Side-chain changes in a minibinder against a PadR-family transcription regulator

The starting design was a 70-residue, three-helix minibinder that sat with its first two helices against the target, a transcription regulator containing a PadR N-terminal domain. All structures and outcomes reported here were computed rather than measured, and remain likely but unverified predictions.

Target sequence: MVLAYRGMDADRRAQWLRGVLDLCVLGLLDSGESYGYELAQALGDAGLGQIRGGTLYPVLLRLQRAGLVTTRWHGGDTGPARKYYRLSAAGRAALTQASADWSAFTGSVRTTLRQEER

Starting design: DSEDEREELNWMREMAAGFREELRAGNSETVRDLLEELREIRDTPEVSPKIRELARSLIRELEAALAESQ

Folding the sequences together gives this model.
């Protein structure tokens, strides 16, 4: 019983995340620039599960091609150079709009799930 | 330092493995996008030699996998 519950929970989380991962990445970058491995760790710390590079990198490339993030190489003095991502002006506007859209969407979903509480 | 390099190398390997799964699912455009990123890494002098060598190796692997999916 417990094993089935935990397995379904992880599958449901992954399924739902596919629809919002772009928004989560934009949100994490609002705090400052970051790189792929660091972003994956931050998503895990937020409780969204372990995000693999094969899932995250397509998101980052899509955001870059859409002009929502910009990149630069940083480091190389004491460790490897890493590709850092930063929100562009368009990215900040997209984050604001998508956050509002997500709040409205989740409110609508919650209405359909809610039963009168006692 | 060398801990950061190992983390980046492991991250790149994980990335490539996941994209192989994407190719099997029919998402070849995603794999082509990854190939473009790996080529940028290979061609960026600021990136460490070990990371650029891994990029070359992963390019070969993913190109071969893409050809097999034909």
């Amino acid at each position: 019983m417990v094993l089935a519950y935990r397995g379904m929970d992880a599958d449901r989380r992954a399924q739902w995340l596919r629809g919002v991962l772009d928004l989560c990445v934009l949100g994490l970058l609002d705090s400052g620039e970051s790189y792929g491995y660091e972003l994956a760790q931050a998503l895990g710390d937020a409780g969204l599960g372990q995000i693999r590079g094969g899932t995250l990198y397509p998101v980052l490339l899509r955001l870059q091609r859409a002009g929502l993030v910009t990149t630069r190489w940083h480091g190389g003095d004491t460790g490897p150079a890493r590709k850092y991502y930063r929100l562009s002006a368009a990215g900040r506007a997209a984050l604001t709009q998508a956050s509002a859209d997500w709040s409205a969407f989740t409110g609508s979903v919650r209405t359909t799930l809610r039963q009168e509480e006692r | 330092d060398s801990e950061d390099e190992r983390e980046e190398l492991n991250w790149m390997r994980e990335m490539a493995a996941g994209f192989r799964e994407e190719l099997r699912a029919g998402n070849s455009e995603t794999v082509r996008d990854l190939l473009e990123e790996l080529r940028e890494i290979r061609d960026t002098p600021e990136v460490s030699p070990k990371i650029r060598e891994l990029a070359r190796s992963l390019i070969r692997e993913l190109e071969a996998a893409l050809a097999e999916s034909q």

On the binder's first helix, Trp11 lay among target residues Gly36, Tyr37, Ala40, Arg52, Gly53 and Leu56, while Met15 and Phe19 met the target's Tyr57. Acidic side chains on the first helix paired with target Arg82, and those on the second with target Arg65 and Lys83. Binder residues Ile41, Thr44 and Val47 gathered around target Trp73. Each candidate was made from the running best, initially this design, and compared with it.

1. E46L replaced binder Glu46, a loop residue that only grazed target Ala81. Upon this change, the complex was predicted to form about as readily, and the starting design was retained. Leucine brushed target Gly76 and Ala81, probably too lightly to bury much hydrophobic surface.

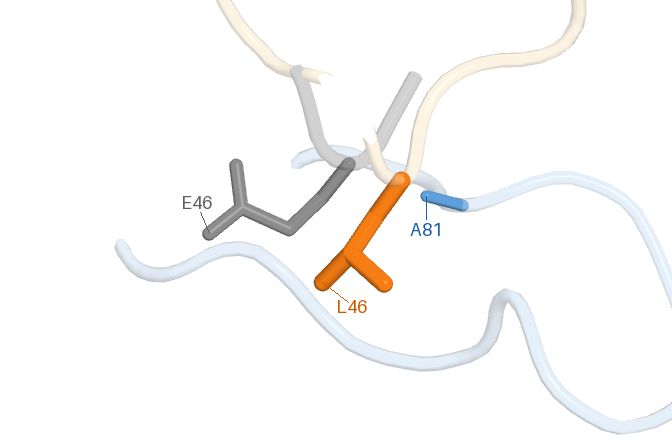
E46L beside target Ala81, with the old side chain in gray, the new one in orange and the target in blue. These views use one predicted model apiece and draw its polar contacts as dashes; only those that persist from model to model count as bonds in the text.

2. D33Q neutralized Asp33 on the binder's second helix, which had formed a salt bridge with target Arg65. Scoring the change suggested essentially unchanged binding, and it was not kept. Glutamine made only faint contact with target Leu61 and Arg65, so the bridge appeared dispensable.

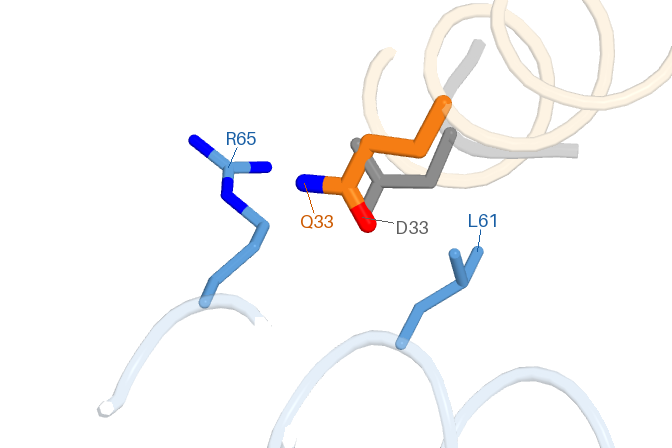
D33Q with target Leu61 and Arg65.

3. E21D shortened binder Glu21, which had no stable target contact, and E37R reversed the charge of binder Glu37, which had paired with target Lys83. Through these changes, predicted affinity fell, and both were discarded. The binder could no longer be placed reliably. Repulsion between arginine and the target's lysine was a plausible cause, although the changes were not separated.

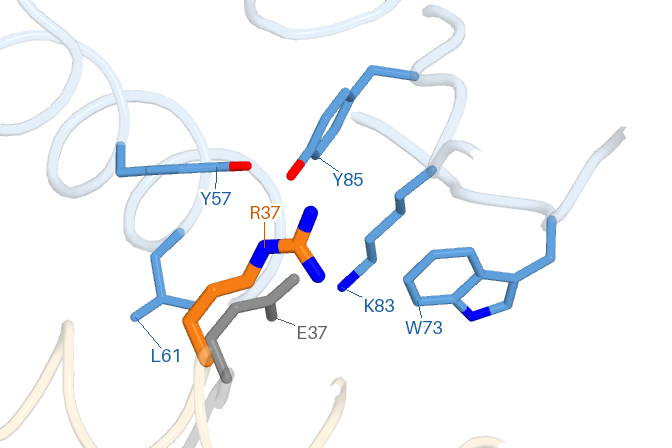
E37R among target Tyr57, Leu61, Trp73, Lys83 and Tyr85.

4. E5W put tryptophan in place of binder Glu5, which had skimmed target Pro80 from the start of the first helix. Upon this change, the modelled complex formed about as readily, leaving the running best in place. The ring rested on Pro80, but binder Asp4 lost its salt bridge to target Arg82, perhaps cancelling any gain.

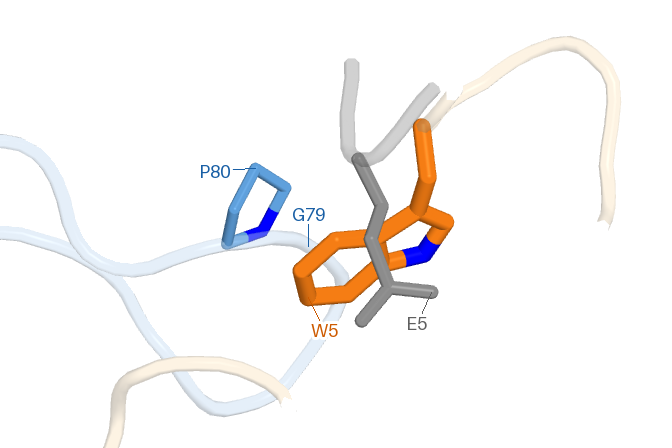
E5W beside target Gly79 and Pro80.

5. L34E introduced a charge at binder Leu34, a second-helix residue in light contact with target Tyr57 and Leu61. Scoring suggested similar binding, and the change was set aside. Glutamate still grazed Leu61, while binder Phe19 lost its contact with target Pro58. Neither the leucine nor that contact seemed essential.

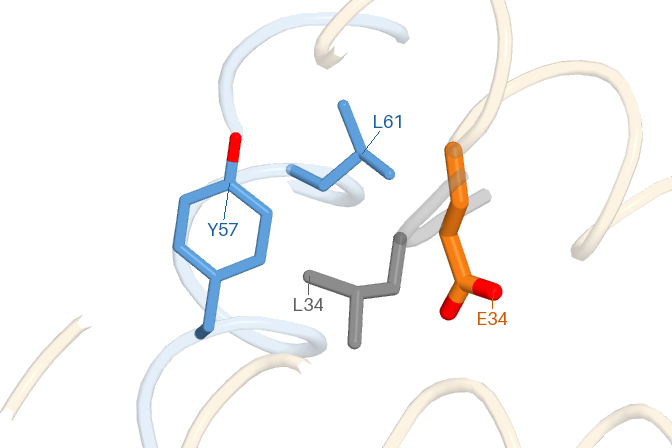
L34E with target Tyr57 and Leu61.

6. E37V exchanged binder Glu37, the partner of target Lys83, for a small hydrophobic residue. With the binder so modified, expected affinity held steady, and the change was not adopted. Valine met target Tyr57, and binder Leu34 settled against target Gly54 and Pro58, as did binder Glu36 against target Leu61. This packing may have offset the loss of the salt bridge and of binder Phe19's contact with Pro58.

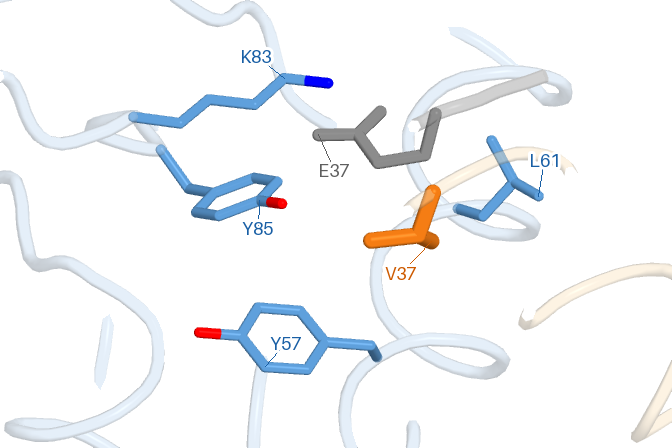
E37V among target Tyr57, Leu61, Lys83 and Tyr85.

7. E36Y placed an aromatic ring at binder Glu36, a second-helix residue with no lasting target contact. Upon this change, the complex was predicted to form less readily, so glutamate stayed. No dependable binding arrangement emerged, and the original contacts did not explain the loss.

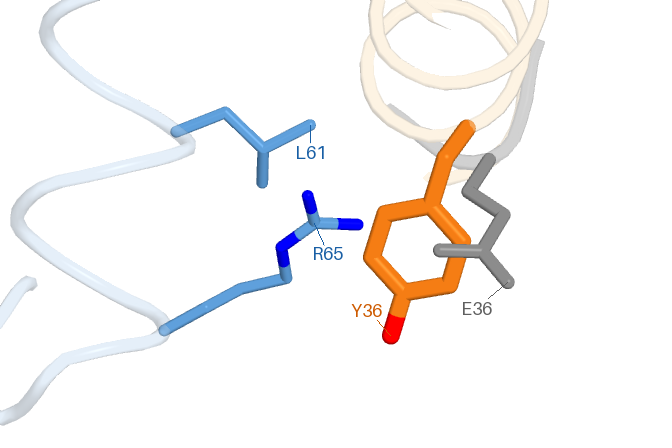
E36Y near target Leu61 and Arg65.

8. E14I replaced binder Glu14, which had brushed target Arg52, Gly53 and Gly54, while I51F enlarged binder Ile51, a third-helix residue just reaching target Pro80. Scoring the pair suggested poorer binding, and it was dropped. The binder's placement became uncertain. Isoleucine may have suited the target's polar, glycine-rich stretch badly, or phenylalanine may have crowded the binder's helices.

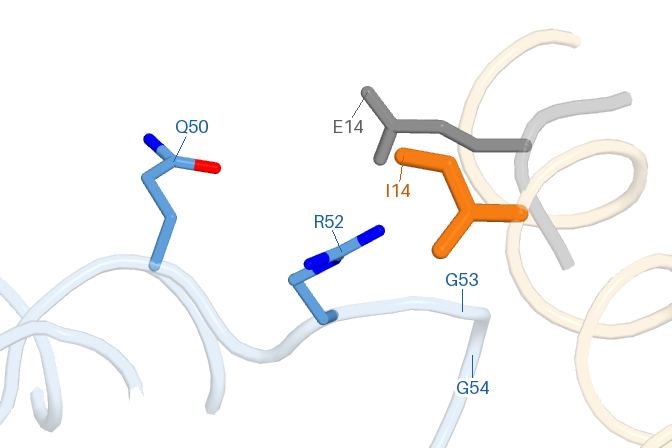
E14I with target Gln50, Arg52, Gly53 and Gly54.

9. E37K reversed the charge of binder Glu37, the acid bridging to target Lys83, with no accompanying change. Through this substitution, computed affinity fell, and the running best stood. No well-defined complex was obtained. Since valine had been tolerated here, the likely problem was a positive charge facing Lys83, consistent with the arginine candidate.

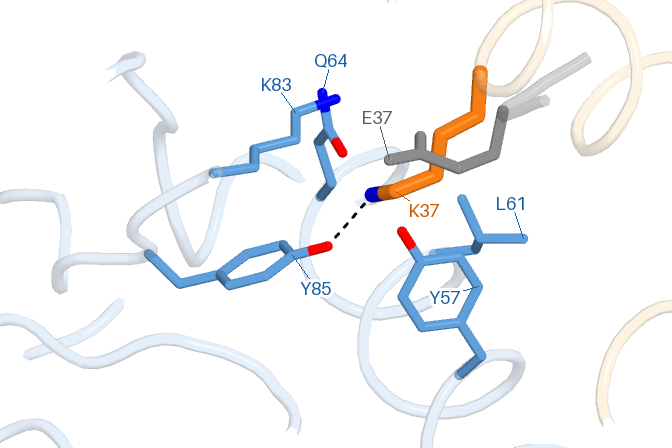
E37K among target Tyr57, Leu61, Gln64, Lys83 and Tyr85.

10. E5M and T30D altered binder Glu5 and Thr30, which had lightly touched target Pro80 and Pro58, respectively. Upon these changes, the complex was expected to form about as readily, and neither was kept. Methionine lay against Pro80, while aspartate remained marginal to Pro58. As with tryptophan, added packing at position 5 seemed to offer little.

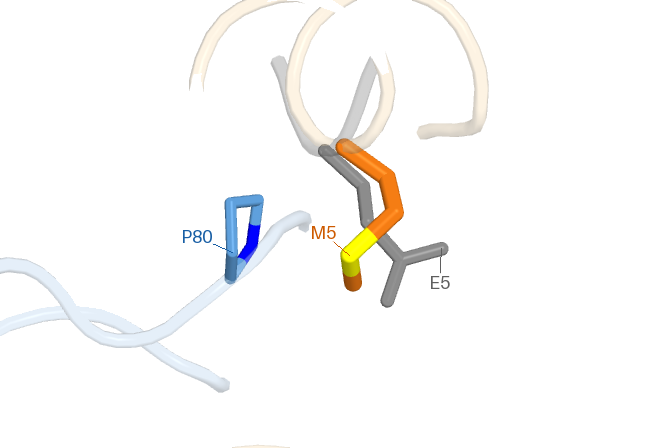
E5M beside target Pro80.

11. D33R made binder Asp33 basic where it had paired with target Arg65. Scoring this change suggested poorer binding, and it was rejected. The binder found no reliable position. Because neutral glutamine had been accepted, repulsion between the arginines was a likelier explanation than the missing bridge.

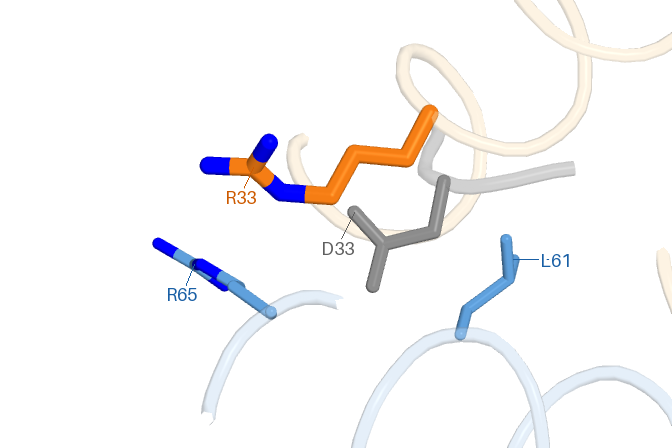
D33R with target Leu61 and Arg65.

12. E21R changed binder Glu21, which lacked a regular target partner, and L34N changed binder Leu34, which had grazed target Tyr57 and Leu61. With both in place, predicted affinity declined, and neither went forward. The binding geometry was unresolved. Extra positive charge near a basic target, or asparagine's low helix propensity, could have been responsible.

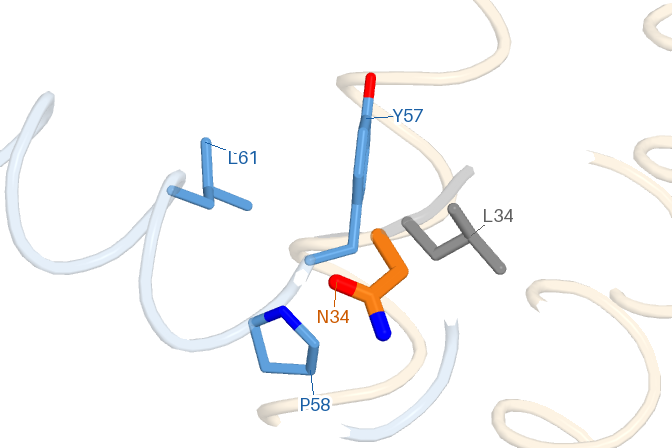
L34N near target Tyr57, Pro58 and Leu61.

13. E5S and E22K removed acids from the binder's first helix, where Glu5 had skimmed target Pro80 and Glu22 had made no persistent contact. Upon these changes, the modelled complex formed less readily, and the starting design remained. No trustworthy placement was found. The shift toward positive charge may have been unfavorable, but neither change was isolated.

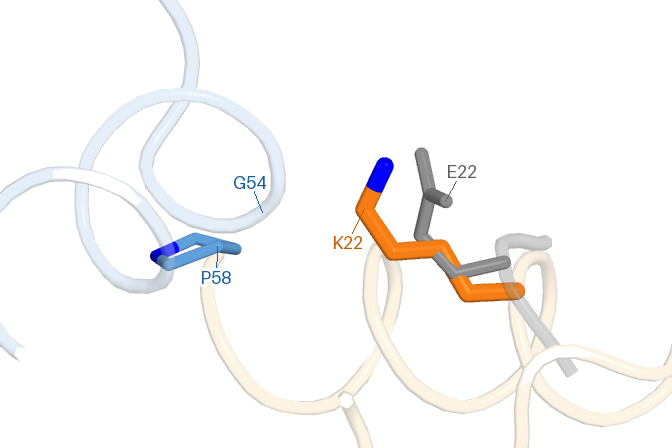
E22K near target Gly54 and Pro58.

14. E7Q neutralized binder Glu7, which had rested on target Tyr37 and bridged to Arg82, while E22Y replaced the binder's unengaged Glu22. Scoring suggested better binding, and this candidate became the running best. Gln7 kept the Tyr37 contact without the salt bridge. Tyr22 hydrogen-bonded to the backbone of target Gly54 and covered target Pro58, which binder Phe19 relinquished. Tyrosine's ring and hydroxyl plausibly suited this patch, although the gain belonged to the pair.

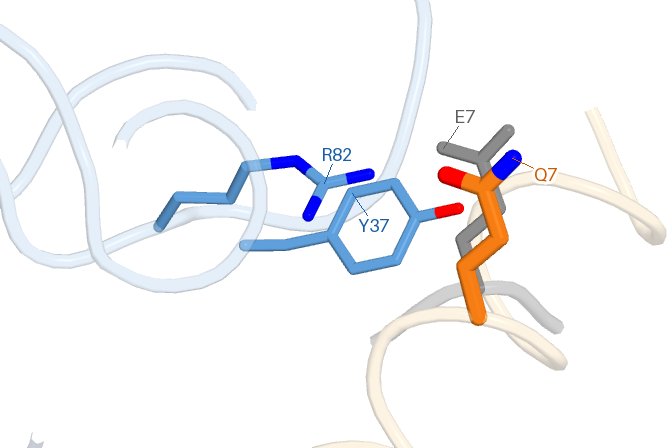
E7Q with target Tyr37 and Arg82.

15. E14Y and E36Q came together. In the running best, binder Glu14 lay against target Arg52 and Gly53 and hydrogen-bonded to the backbones of Gly53 and Gly54, whereas binder Glu36 had no consistent partner. Through these changes, expected affinity fell, and both were abandoned. Tyr14 kept only its packing against Gly53, Gln36 stayed unengaged, and binder Glu40 lost a hydrogen bond to target Trp73. The lost hydrogen bonds probably contributed.

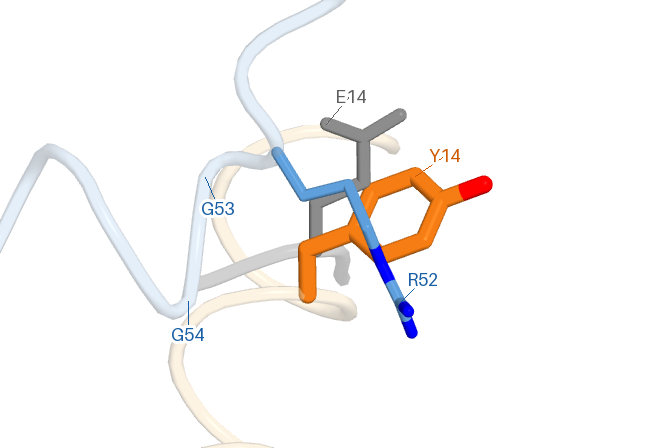
E14Y with target Arg52, Gly53 and Gly54.

16. W11M reduced the bulk of binder Trp11, which had contacted target Gly36, Tyr37, Ala40, Arg52, Gly53, Leu56 and Tyr57 and hydrogen-bonded to the last. Upon this change, the complex was predicted to form far more readily, giving a new running best. Methionine touched only Gly36, Tyr37 and Tyr57. Elsewhere, binder Glu14 gained a salt bridge to target Arg52, and binder Asp4 and Glu29 came against target Arg82 and Arg65, respectively. The slimmer, flexible side chain may have let the whole binder seat more closely.

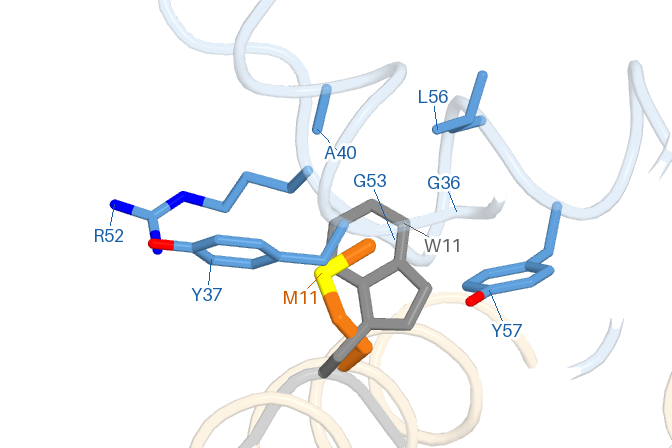
W11M among target Gly36, Tyr37, Ala40, Arg52, Gly53, Leu56 and Tyr57.

17. M11A truncated binder Met11, which had met target Gly36, Tyr37 and Tyr57. Alongside it, E40H replaced binder Glu40, which had hydrogen-bonded to target Trp73 and bridged to Lys83. Scoring suggested far poorer binding, and the pair was discarded. The binder had no convincing placement. Alanine probably left a gap, and histidine would poorly replace an acid, but their shares of the loss were unknown.

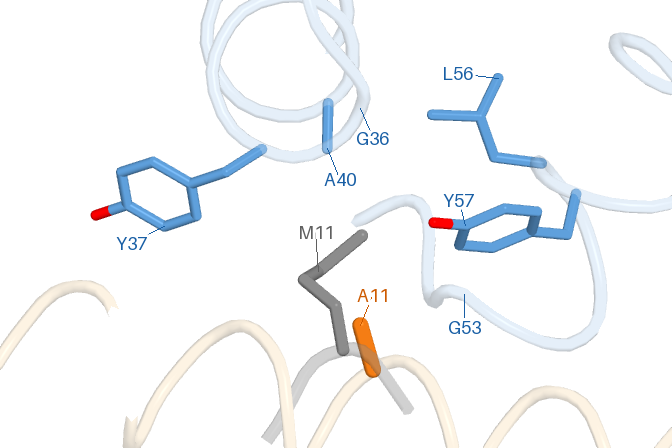
M11A among target Gly36, Tyr37, Ala40, Gly53, Leu56 and Tyr57.

18. E8I replaced binder Glu8, a salt-bridge partner of target Arg82, and E37P replaced binder Glu37, which had touched target Leu61 and paired with Lys83. Through these changes, computed affinity fell steeply, and the running best was unaltered. No reliable complex was modelled. Given the earlier tolerance of valine at position 37, proline may have disrupted the second helix, though losing Glu8 could also have mattered.

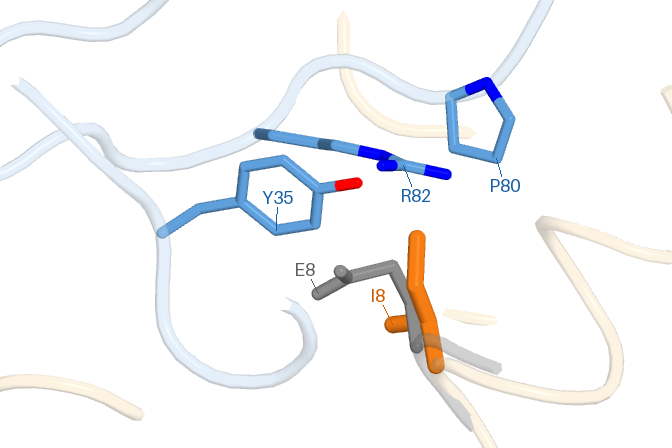
E8I near target Tyr35, Pro80 and Arg82.

19. Q7M and Y22W altered binder Gln7, which had touched target Tyr37 and by now hydrogen-bonded to Arg82, and binder Tyr22, which had engaged target Gly54 and Pro58. Upon these changes, the complex was predicted to form far less readily, and neither was kept. The new residues still met Tyr37 and Pro58 but made neither hydrogen bond. Binder Asp4, Glu8 and Leu34 also lost packing against target Pro80, Arg82 and Pro58, respectively. Hydrophobic contact apparently could not replace polar anchoring at one or both sites.

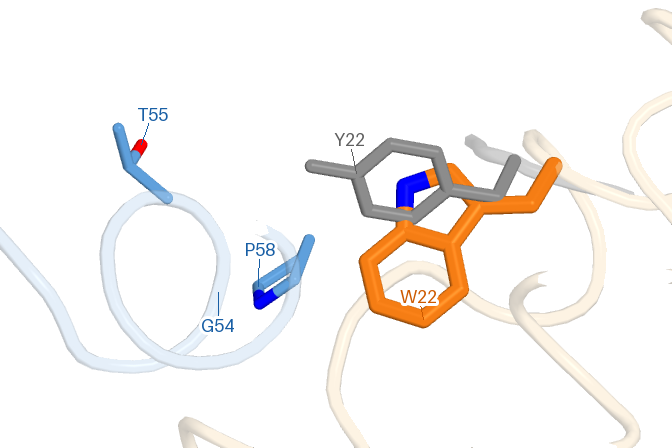
Y22W with target Gly54, Thr55 and Pro58.

The overall best was candidate 16, which carried E7Q, W11M and E22Y. It had a confidently modelled interface and was predicted to bind far better than the starting design.

Final design: DSEDERQELNMMREMAAGFREYLRAGNSETVRDLLEELREIRDTPEVSPKIRELARSLIRELEAALAESQ

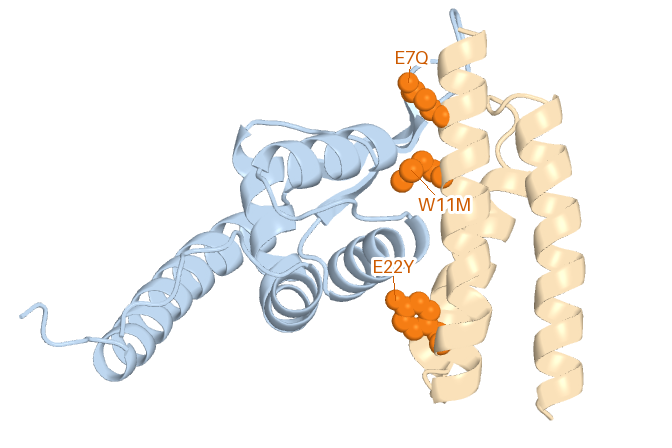
The whole final complex, with the target pale blue, the binder pale orange and side chains differing from the start as orange spheres.

The predictions favored a first helix that combined moderate hydrophobic bulk with hydrogen bonds to the target's backbone. The clearest preference was for methionine over tryptophan at binder position 11, against target Gly36, Tyr37 and Tyr57, with binder Met15 also on Tyr57. Paired changes supported, less directly, glutamine at position 7 beside target Tyr37 and Arg82, glutamate at 14 along target Arg52 to Gly54, and tyrosine at 22 by target Gly54 and Pro58.

Around this centre, the favored design matched basic target residues with binder acids: Asp4 and Glu8 for Arg82, Glu29 and Asp33 for Arg65, and Glu37 and Glu40 for Lys83. Binder Ile41, Thr44 and Val47 supplied largely nonpolar packing around target Trp73. Individual salt bridges could be spared, but the predictions argued against positive charge at binder positions 33 and 37, and showed no benefit from hydrophobic residues at 5 or 46. On the weaker evidence of paired changes, they also disfavored alanine at 11, proline within the second helix, and replacements that gave up the hydrogen bonds at 7, 14 and 22.